A binder for this site on a ferritin/DPS domain-containing protein from Candidatus Paracaedibacteraceae faced a mixed chemical problem. The target's helices and loops offered a few nonpolar side chains (V14, A18, V127) among both acids (D8, D17, E119, D128, D130) and bases (K10, R21, R116), so packing had to be reconciled with charge. All structures and binding effects here were computed, not measured.

Target sequence: MIIDIGIDKKGRKVVVDAALRVLADTFILSLKTRNYHWNITGIHFKYLHEFFQEIYESLDAAGDEIAERIRALGFYCPASYTEFMAISAIKEEKGSLESMDMVRRLVLDIELLIRRTNEVKTVALSVDDDATADLMIGRLQELGKFAWMLRSHLE

Starting binder: QEDESEEIIRLIAEFVNFLRENGYDPEEIRKIIRDILDAAEDDVEARIERIREFIEKFKEEKAQ

A model of the two together, with the target as the first chain:
Amino acid sequence: MIIDIGIDKKGRKVVVDAALRVLADTFILSLKTRNYHWNITGIHFKYLHEFFQEIYESLDAAGDEIAERIRALGFYCPASYTEFMAISAIKEEKGSLESMDMVRRLVLDIELLIRRTNEVKTVALSVDDDATADLMIGRLQELGKFAWMLRSHLE
Amino acid sequence: QEDESEEIIRLIAEFVNFLRENGYDPEEIRKIIRDILDAAEDDVEARIERIREFIEKFKEEKAQ
């Protein structure tokens, strides 16, 4: 059955290709934030331990929403870390870090994700995919709040 | 689904922003982007080159 939602296949494909990168970033960053949640120590432990959990739970919920939007646009949604690693711009975390280095790296990663999410929004609007653009706008609002709150720990 | 797909996305997003900054309304932008997508090749490298050529020609014609 042919999808007929007012966006042709070429338009839906370019949106999906853009959204897949944000999906991959979201899953990689979720695990990276869990790494910080598990390994955080020091004077800020209680607040950051809990705040990192809020962040990765938000990223997990977003991953589901983005993946389902890709499916609604009529394309296969990859669901393996090998495929995500191939297209994500987020670098995995290895080794131990001090708490403020975790925060610093998370701010940079969230800002990178914000920029890539903006690209998806722009592409979606350009092909009349308001539903995908609206999803991205919601992501931008939440990511922006997290970036601000994290940055506030850094002076 | 690699670095080249990211280049296509970046080029399109940058061009849309250029069009907005130059006074094109959303419907005009959608028509222009549809022309780009309709002209694109199946080979990713060829698609990137076609998109670049389209954008350059568009900007050249607007400058006249």

The 64-residue binder began with helices 1 and 2 against the target and helix 3 making no steady contact. Each step changed the best design so far and was compared with it.

In step 1, predicted affinity following R30Q+V44D turned out higher, and both changes were kept. On helix 2, glutamine gave up arginine's salt bridge to target D128 but still packed against S126 and D128, and it added a hydrogen bond to the L125 backbone. A neutral amide seemed to suit this helix end, although V44D, away from the interface on helix 3, could have contributed.

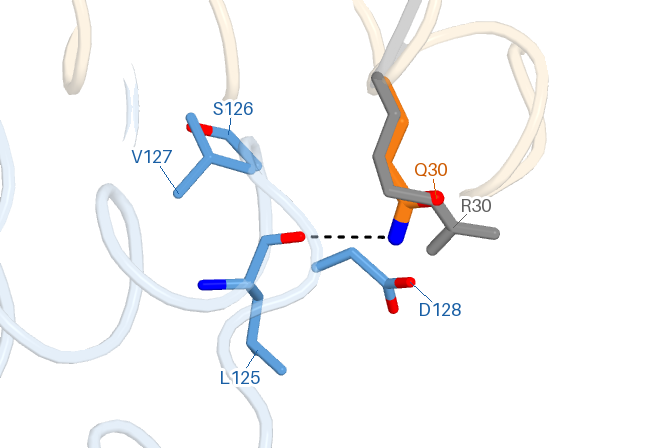
R30Q beside target L125, S126 and D128, with the old side chain gray, the new one orange and target residues blue. The close-ups each come from a single predicted structure, whose polar contacts are dashed; a bond that most other predictions lack is treated as absent in the text.

In step 2, with E2N+R20K+Q30R+I33K, the binder was predicted to grip far worse. It had no reliable bound position, so new contacts could not be read. Arginine at binder position 30 had been workable at the start, which made I33K a likelier culprit: it put a charge where isoleucine had packed against target S126.

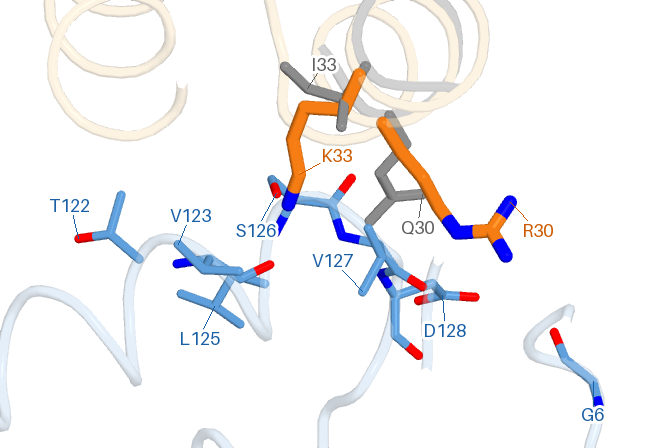
Q30R and I33K near target S126, V127 and D128, overlaid on the earlier pose.

The E2D+A13M variant of step 3 was expected to bind much less tightly, and its placement was uncertain. Binder E2 had no steady contact then, whereas A13, on helix 1, lay against target E119 and T122. Methionine may have needed more room than that close approach allowed.

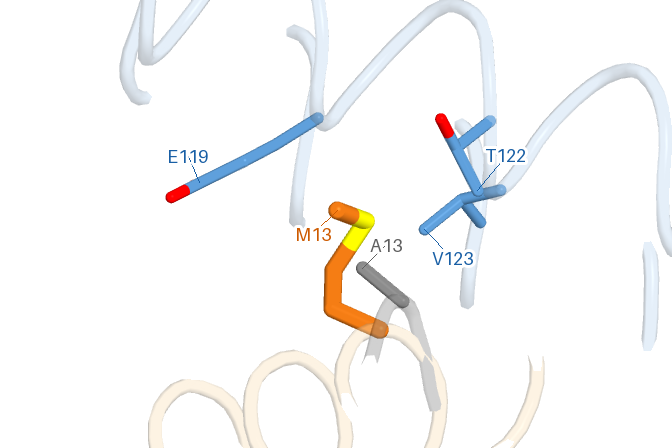
A13M with target E119, T122 and V123.

In step 4, S5I was predicted to benefit binding and was carried forward. The serine on helix 1 had only grazed target D17 and R21, while isoleucine packed against both. Even charged residues have carbon stems, and the larger nonpolar side chain probably gained by covering them.

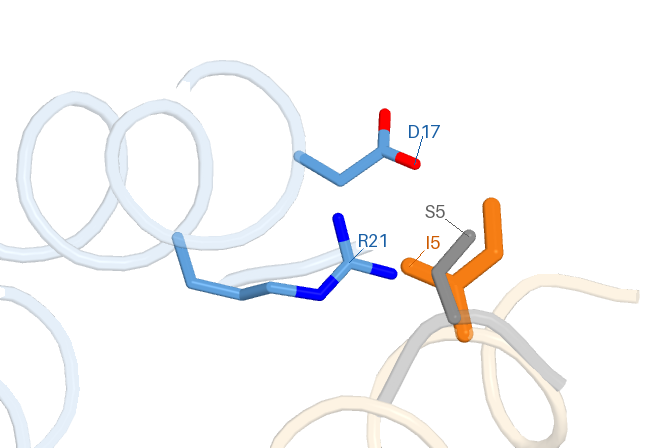
S5I with target D17 and R21.

In step 5, R20Q+Q30K+L37F+D38W was predicted to leave a far poorer binder, with no dependable pose. On helix 2, L37 had packed against target K10 and V14, and D38 had formed a salt bridge with K10. Two aromatic rings there removed an acid and may have crowded the patch, though replacing binder Q30 could also have hurt.

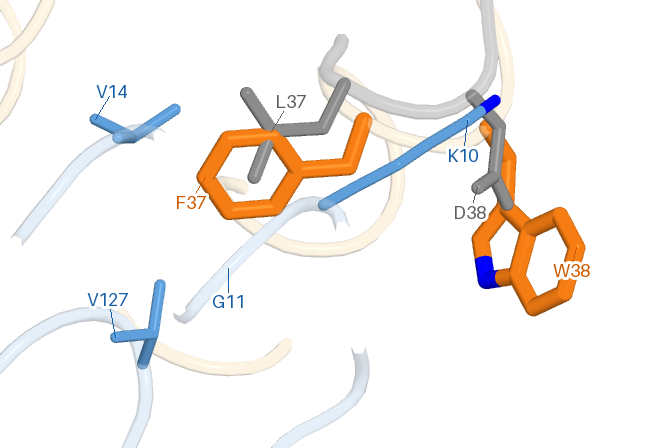
L37F and D38W near target K10, G11 and V14.

In step 6, computed affinity following I9L+R10D+I29L+E41D turned out much lower, and docking became unreliable. Binder I9 had packed on target A18, and the loop residue E41 had paired with target K10. Altered branching or a shorter acid might have spoiled those fits, but neither was tested separately.

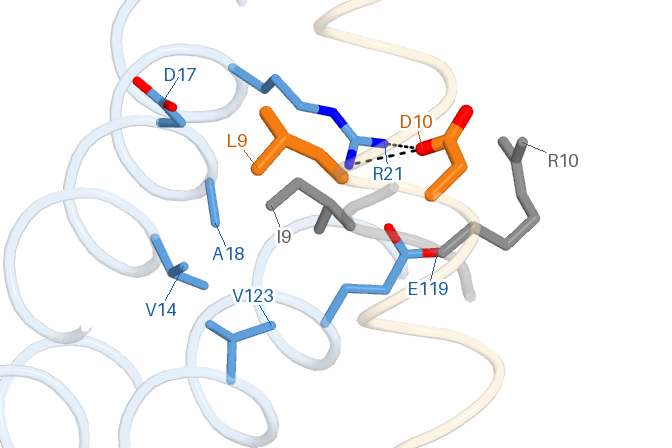
I9L and R10D near target D17, A18, R21 and E119.

With E2R+E6A+V16E+R20Y in step 7, the modelled grip was far worse and no convincing complex emerged. By then binder E2 paired with target R21, and E6 with both R21 and R116. The changes stripped both acids from this basic patch and put a charge where binder V16 had packed against T122 and S126. Either could have been costly.

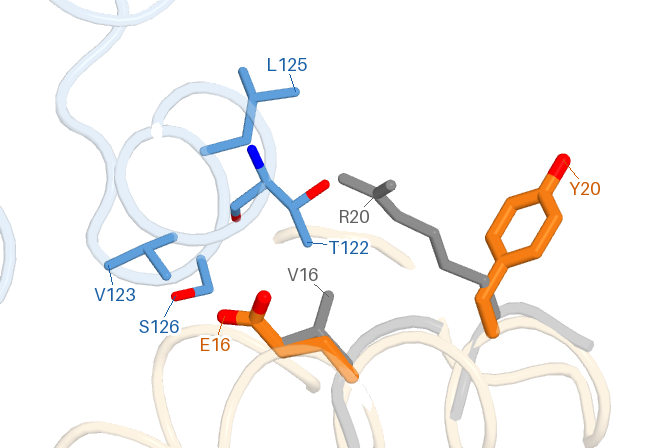
V16E and R20Y near target T122, L125 and S126, overlaid on the earlier pose.

The R20A+I33V variant of step 8 was predicted to bind about as tightly and was not adopted. Alanine lost only the arginine's marginal contact with target T122 and L125, and valine preserved the packing on S126. Binder D38 also ceased to sit close to the like-charged target D8. Neither large side chain appeared essential.

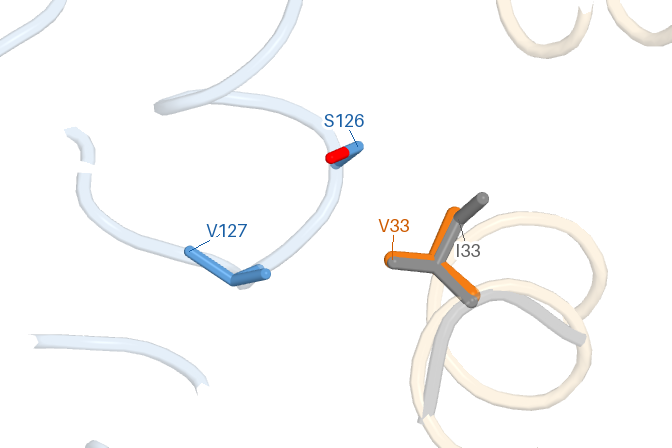
I33V with target S126 and V127.

In step 9, E6R+R20V+R34F+D42H was predicted to be highly detrimental, leaving the binding mode unresolved. E6R placed a positive charge where an acid had bridged target R21 and R116, and R34F removed helix 2's salt bridge to target D8. Broken charge pairing was a plausible cause.

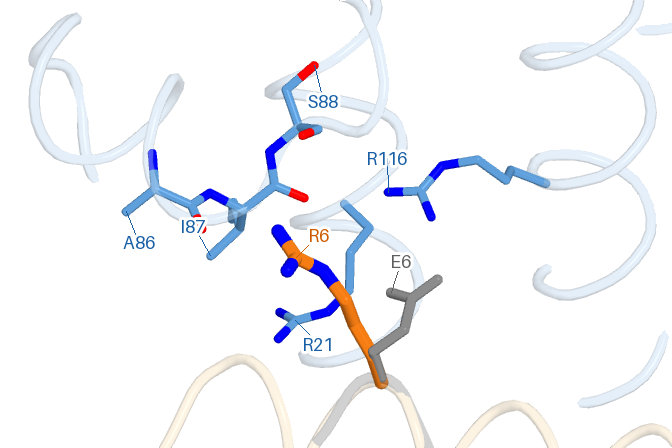
E6R near target R21 and R116, overlaid on the earlier pose.

In step 10, I5H+V16L+D42Q was expected to leave a much poorer binder, again without a trustworthy pose. Histidine replaced the isoleucine that packed on target D17 and R21, while leucine added bulk against T122 and S126. Binder D42 had only brushed target K13, so suspicion fell on the two helix 1 changes.

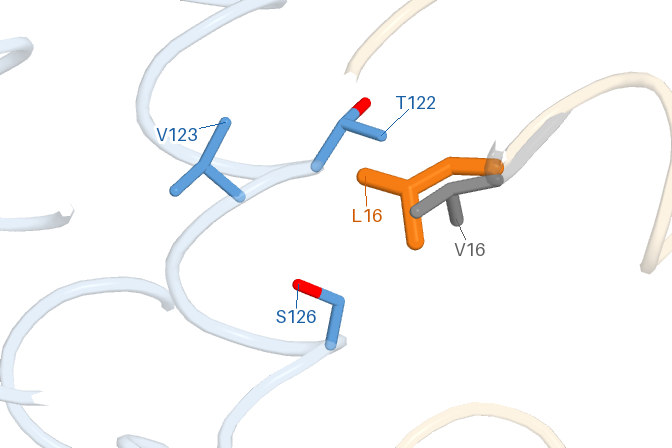
V16L near target T122, V123 and S126, overlaid on the earlier pose.

In step 11, predicted affinity following L37R turned out far lower. This change alone left the binder without a well-defined position. Leucine had packed on target K10 and V14, with a backbone hydrogen bond to K10. Arginine probably suited neither the positive lysine nor the nonpolar valine.

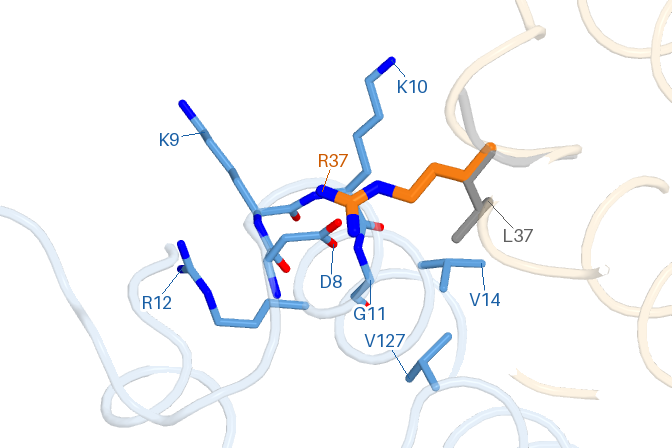
L37R near target K10, G11 and V14, overlaid on the earlier pose.

With E6Y+I33V+L37A+D42M in step 12, the binder was computed to grip far worse and could not be placed reliably. I33V had been tolerated in step 8. More likely causes were tyrosine's removal of the salt bridges to target R21 and R116, and alanine's shorter reach toward K10 and V14.

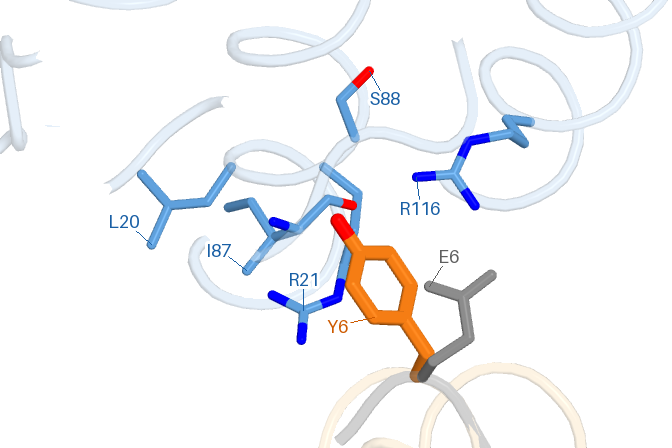
E6Y near target R21 and R116, overlaid on the earlier pose.

The P26K+E27K+R34K variant of step 13 was predicted to bind more tightly, and all three changes were kept. At the start of helix 2, K26 formed a salt bridge with target D130, where proline had made no steady contact. Binder K34 preserved the bridge to D8, and Q30 gained a hydrogen bond to D128. K27 had no lasting partner, but the added positive charge plausibly complemented this acidic loop region.

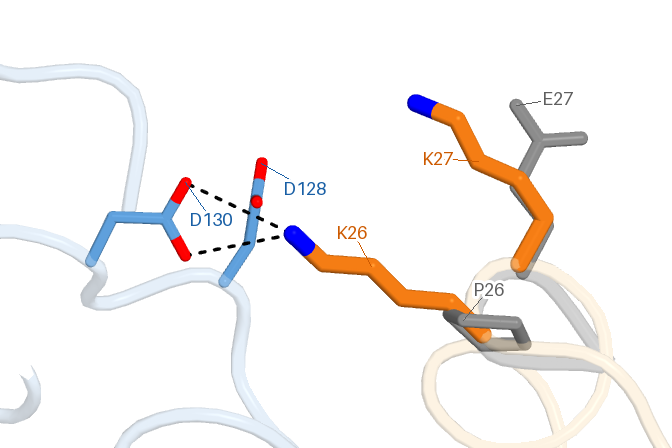
P26K and E27K near target D128 and D130.

In step 14, E6D+I36L+R50L was predicted to be beneficial and was carried forward. The shorter aspartate kept both salt bridges to target R21 and R116 while no longer lying close to E119, which may have eased repulsion. Binder L36 and L50 made no steady target contact, though they might have acted through the fold. Elsewhere, binder E2 and I9 gained packing on A86 and D17, and D38 a bridge to K10, while A13 lost T122 and L37 its backbone hydrogen bond.

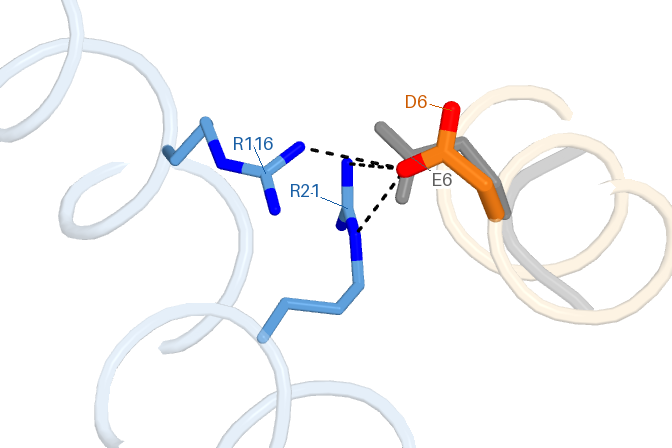
E6D with target R21 and R116.

In step 15, E2R+I29Y+Q30R+L37W was predicted to leave a poorer binder. Binder R30 formed salt bridges with target D128 and D130, and Y29 packed on S126, yet K26 lost its own bridge to D130. Binder W37 retained V14 but lost K10, R2 lost A86, and D6 and I9 lost R116 and R21, respectively. The local gains apparently did not repay losses across the interface.

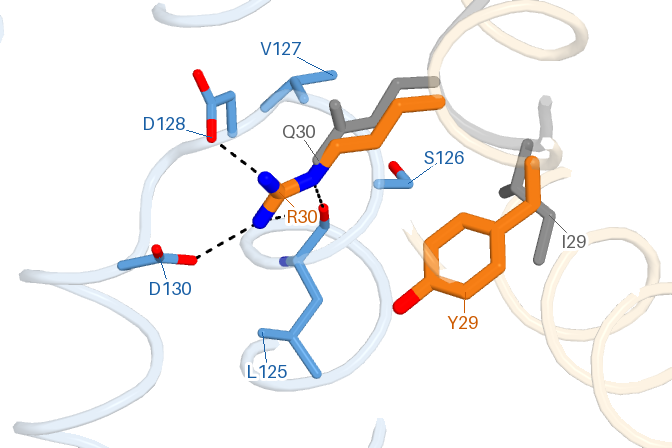
Q30R and I29Y near target S126, D128 and D130.

In step 16, computed affinity following I5M+R10K turned out essentially unchanged, and neither change was kept. Methionine still packed on target D17 and also reached I87. The binder's new lysine lay near target R21, whereas the arginine had just grazed E119. Extra packing and repulsion may have cancelled.

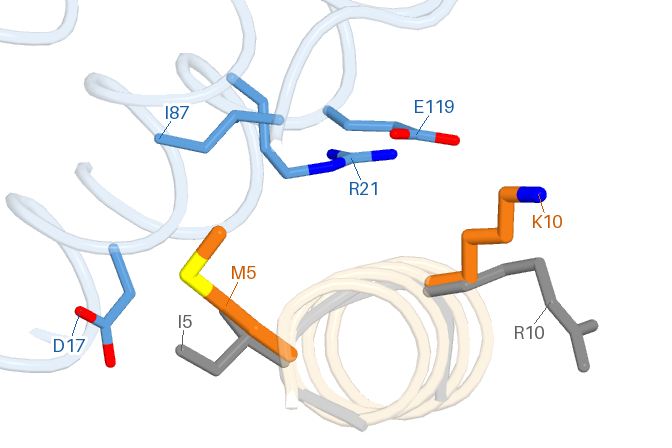
I5M and R10K near target D17, R21, I87 and E119.

With E2P+I33V+D42G+F58Y in step 17, the binder was predicted to grip better, and all four changes were kept. Proline retained packing on target A86 but lost I87, valine still met S126, and binder G42 and Y58 made no steady contact. These contacts did not explain the gain. Proline can suit a helix's first turn and glycine a loop, so the benefit may have been conformational.

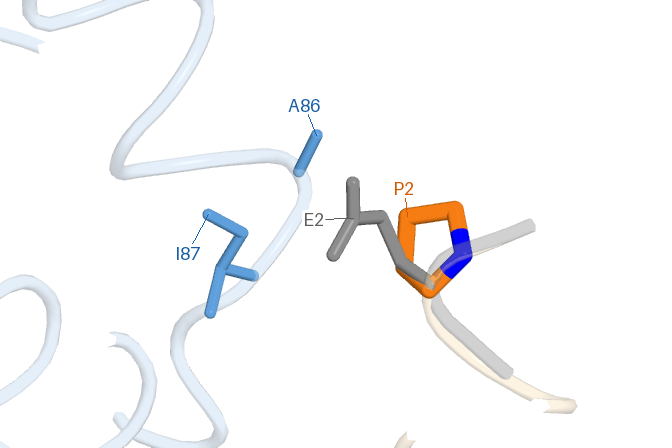
E2P with target A86 and I87.

The D6N+V16A+Q30H+K34R variant of step 18 was expected to bind less tightly. Neutral asparagine reduced two salt bridges to a hydrogen bond with target R21, and alanine scarcely reached T122 and S126. Histidine packed on V127 and D128 but lost the L125 backbone bond, while arginine kept the bridge to D8. Several weakened contacts probably shared the cost.

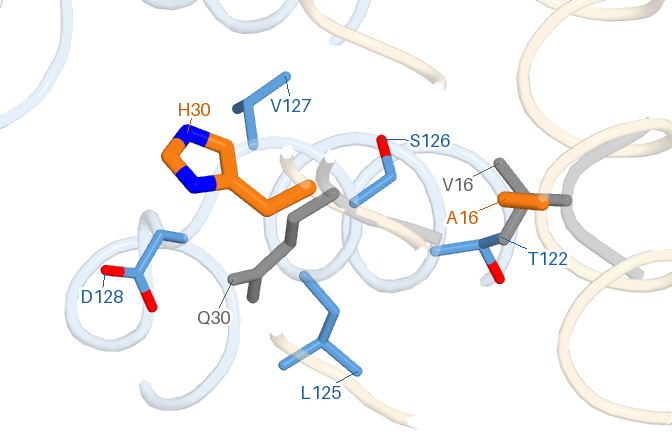
Q30H and V16A near target T122, L125, S126, V127 and D128.

The best design overall came from step 17 and combined the changes of steps 1, 4, 13, 14 and 17. It was predicted to bind far better than the start, with a confidently modelled interface.

Final binder: QPDEIDEIIRLIAEFVNFLRENGYDKKEIQKIVKDLLDAAEGDDEARIELIREFIEKYKEEKAQ

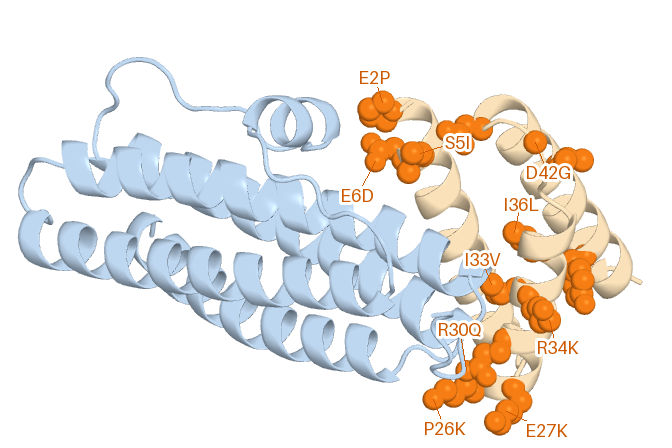
The final complex, with the target pale blue, the binder pale orange and side chains differing from the start as orange spheres.

On binder helix 1, the predictions favored nonpolar side chains at 5 and 9 against target D17, A18 and R21, and an acid at 6, preferably aspartate, between R21 and R116. Alanine at 13 and valine at 16 suited the surface along E119, T122 and S126. On helix 2, they favored lysine at 26 for D130, glutamine at 30 for the L125 backbone, valine or isoleucine at 33 for S126, and a base at 34 for D8. Leucine at 37 covered target K10 and V14, with acids at 38 and 41 pairing with that lysine.

The clearest thing to avoid was arginine at binder position 37. Variants that removed the acid at 6, enlarged 13, replaced valine at 16 or charged 33 also fared worse in the predictions, although those warnings came only from combined changes.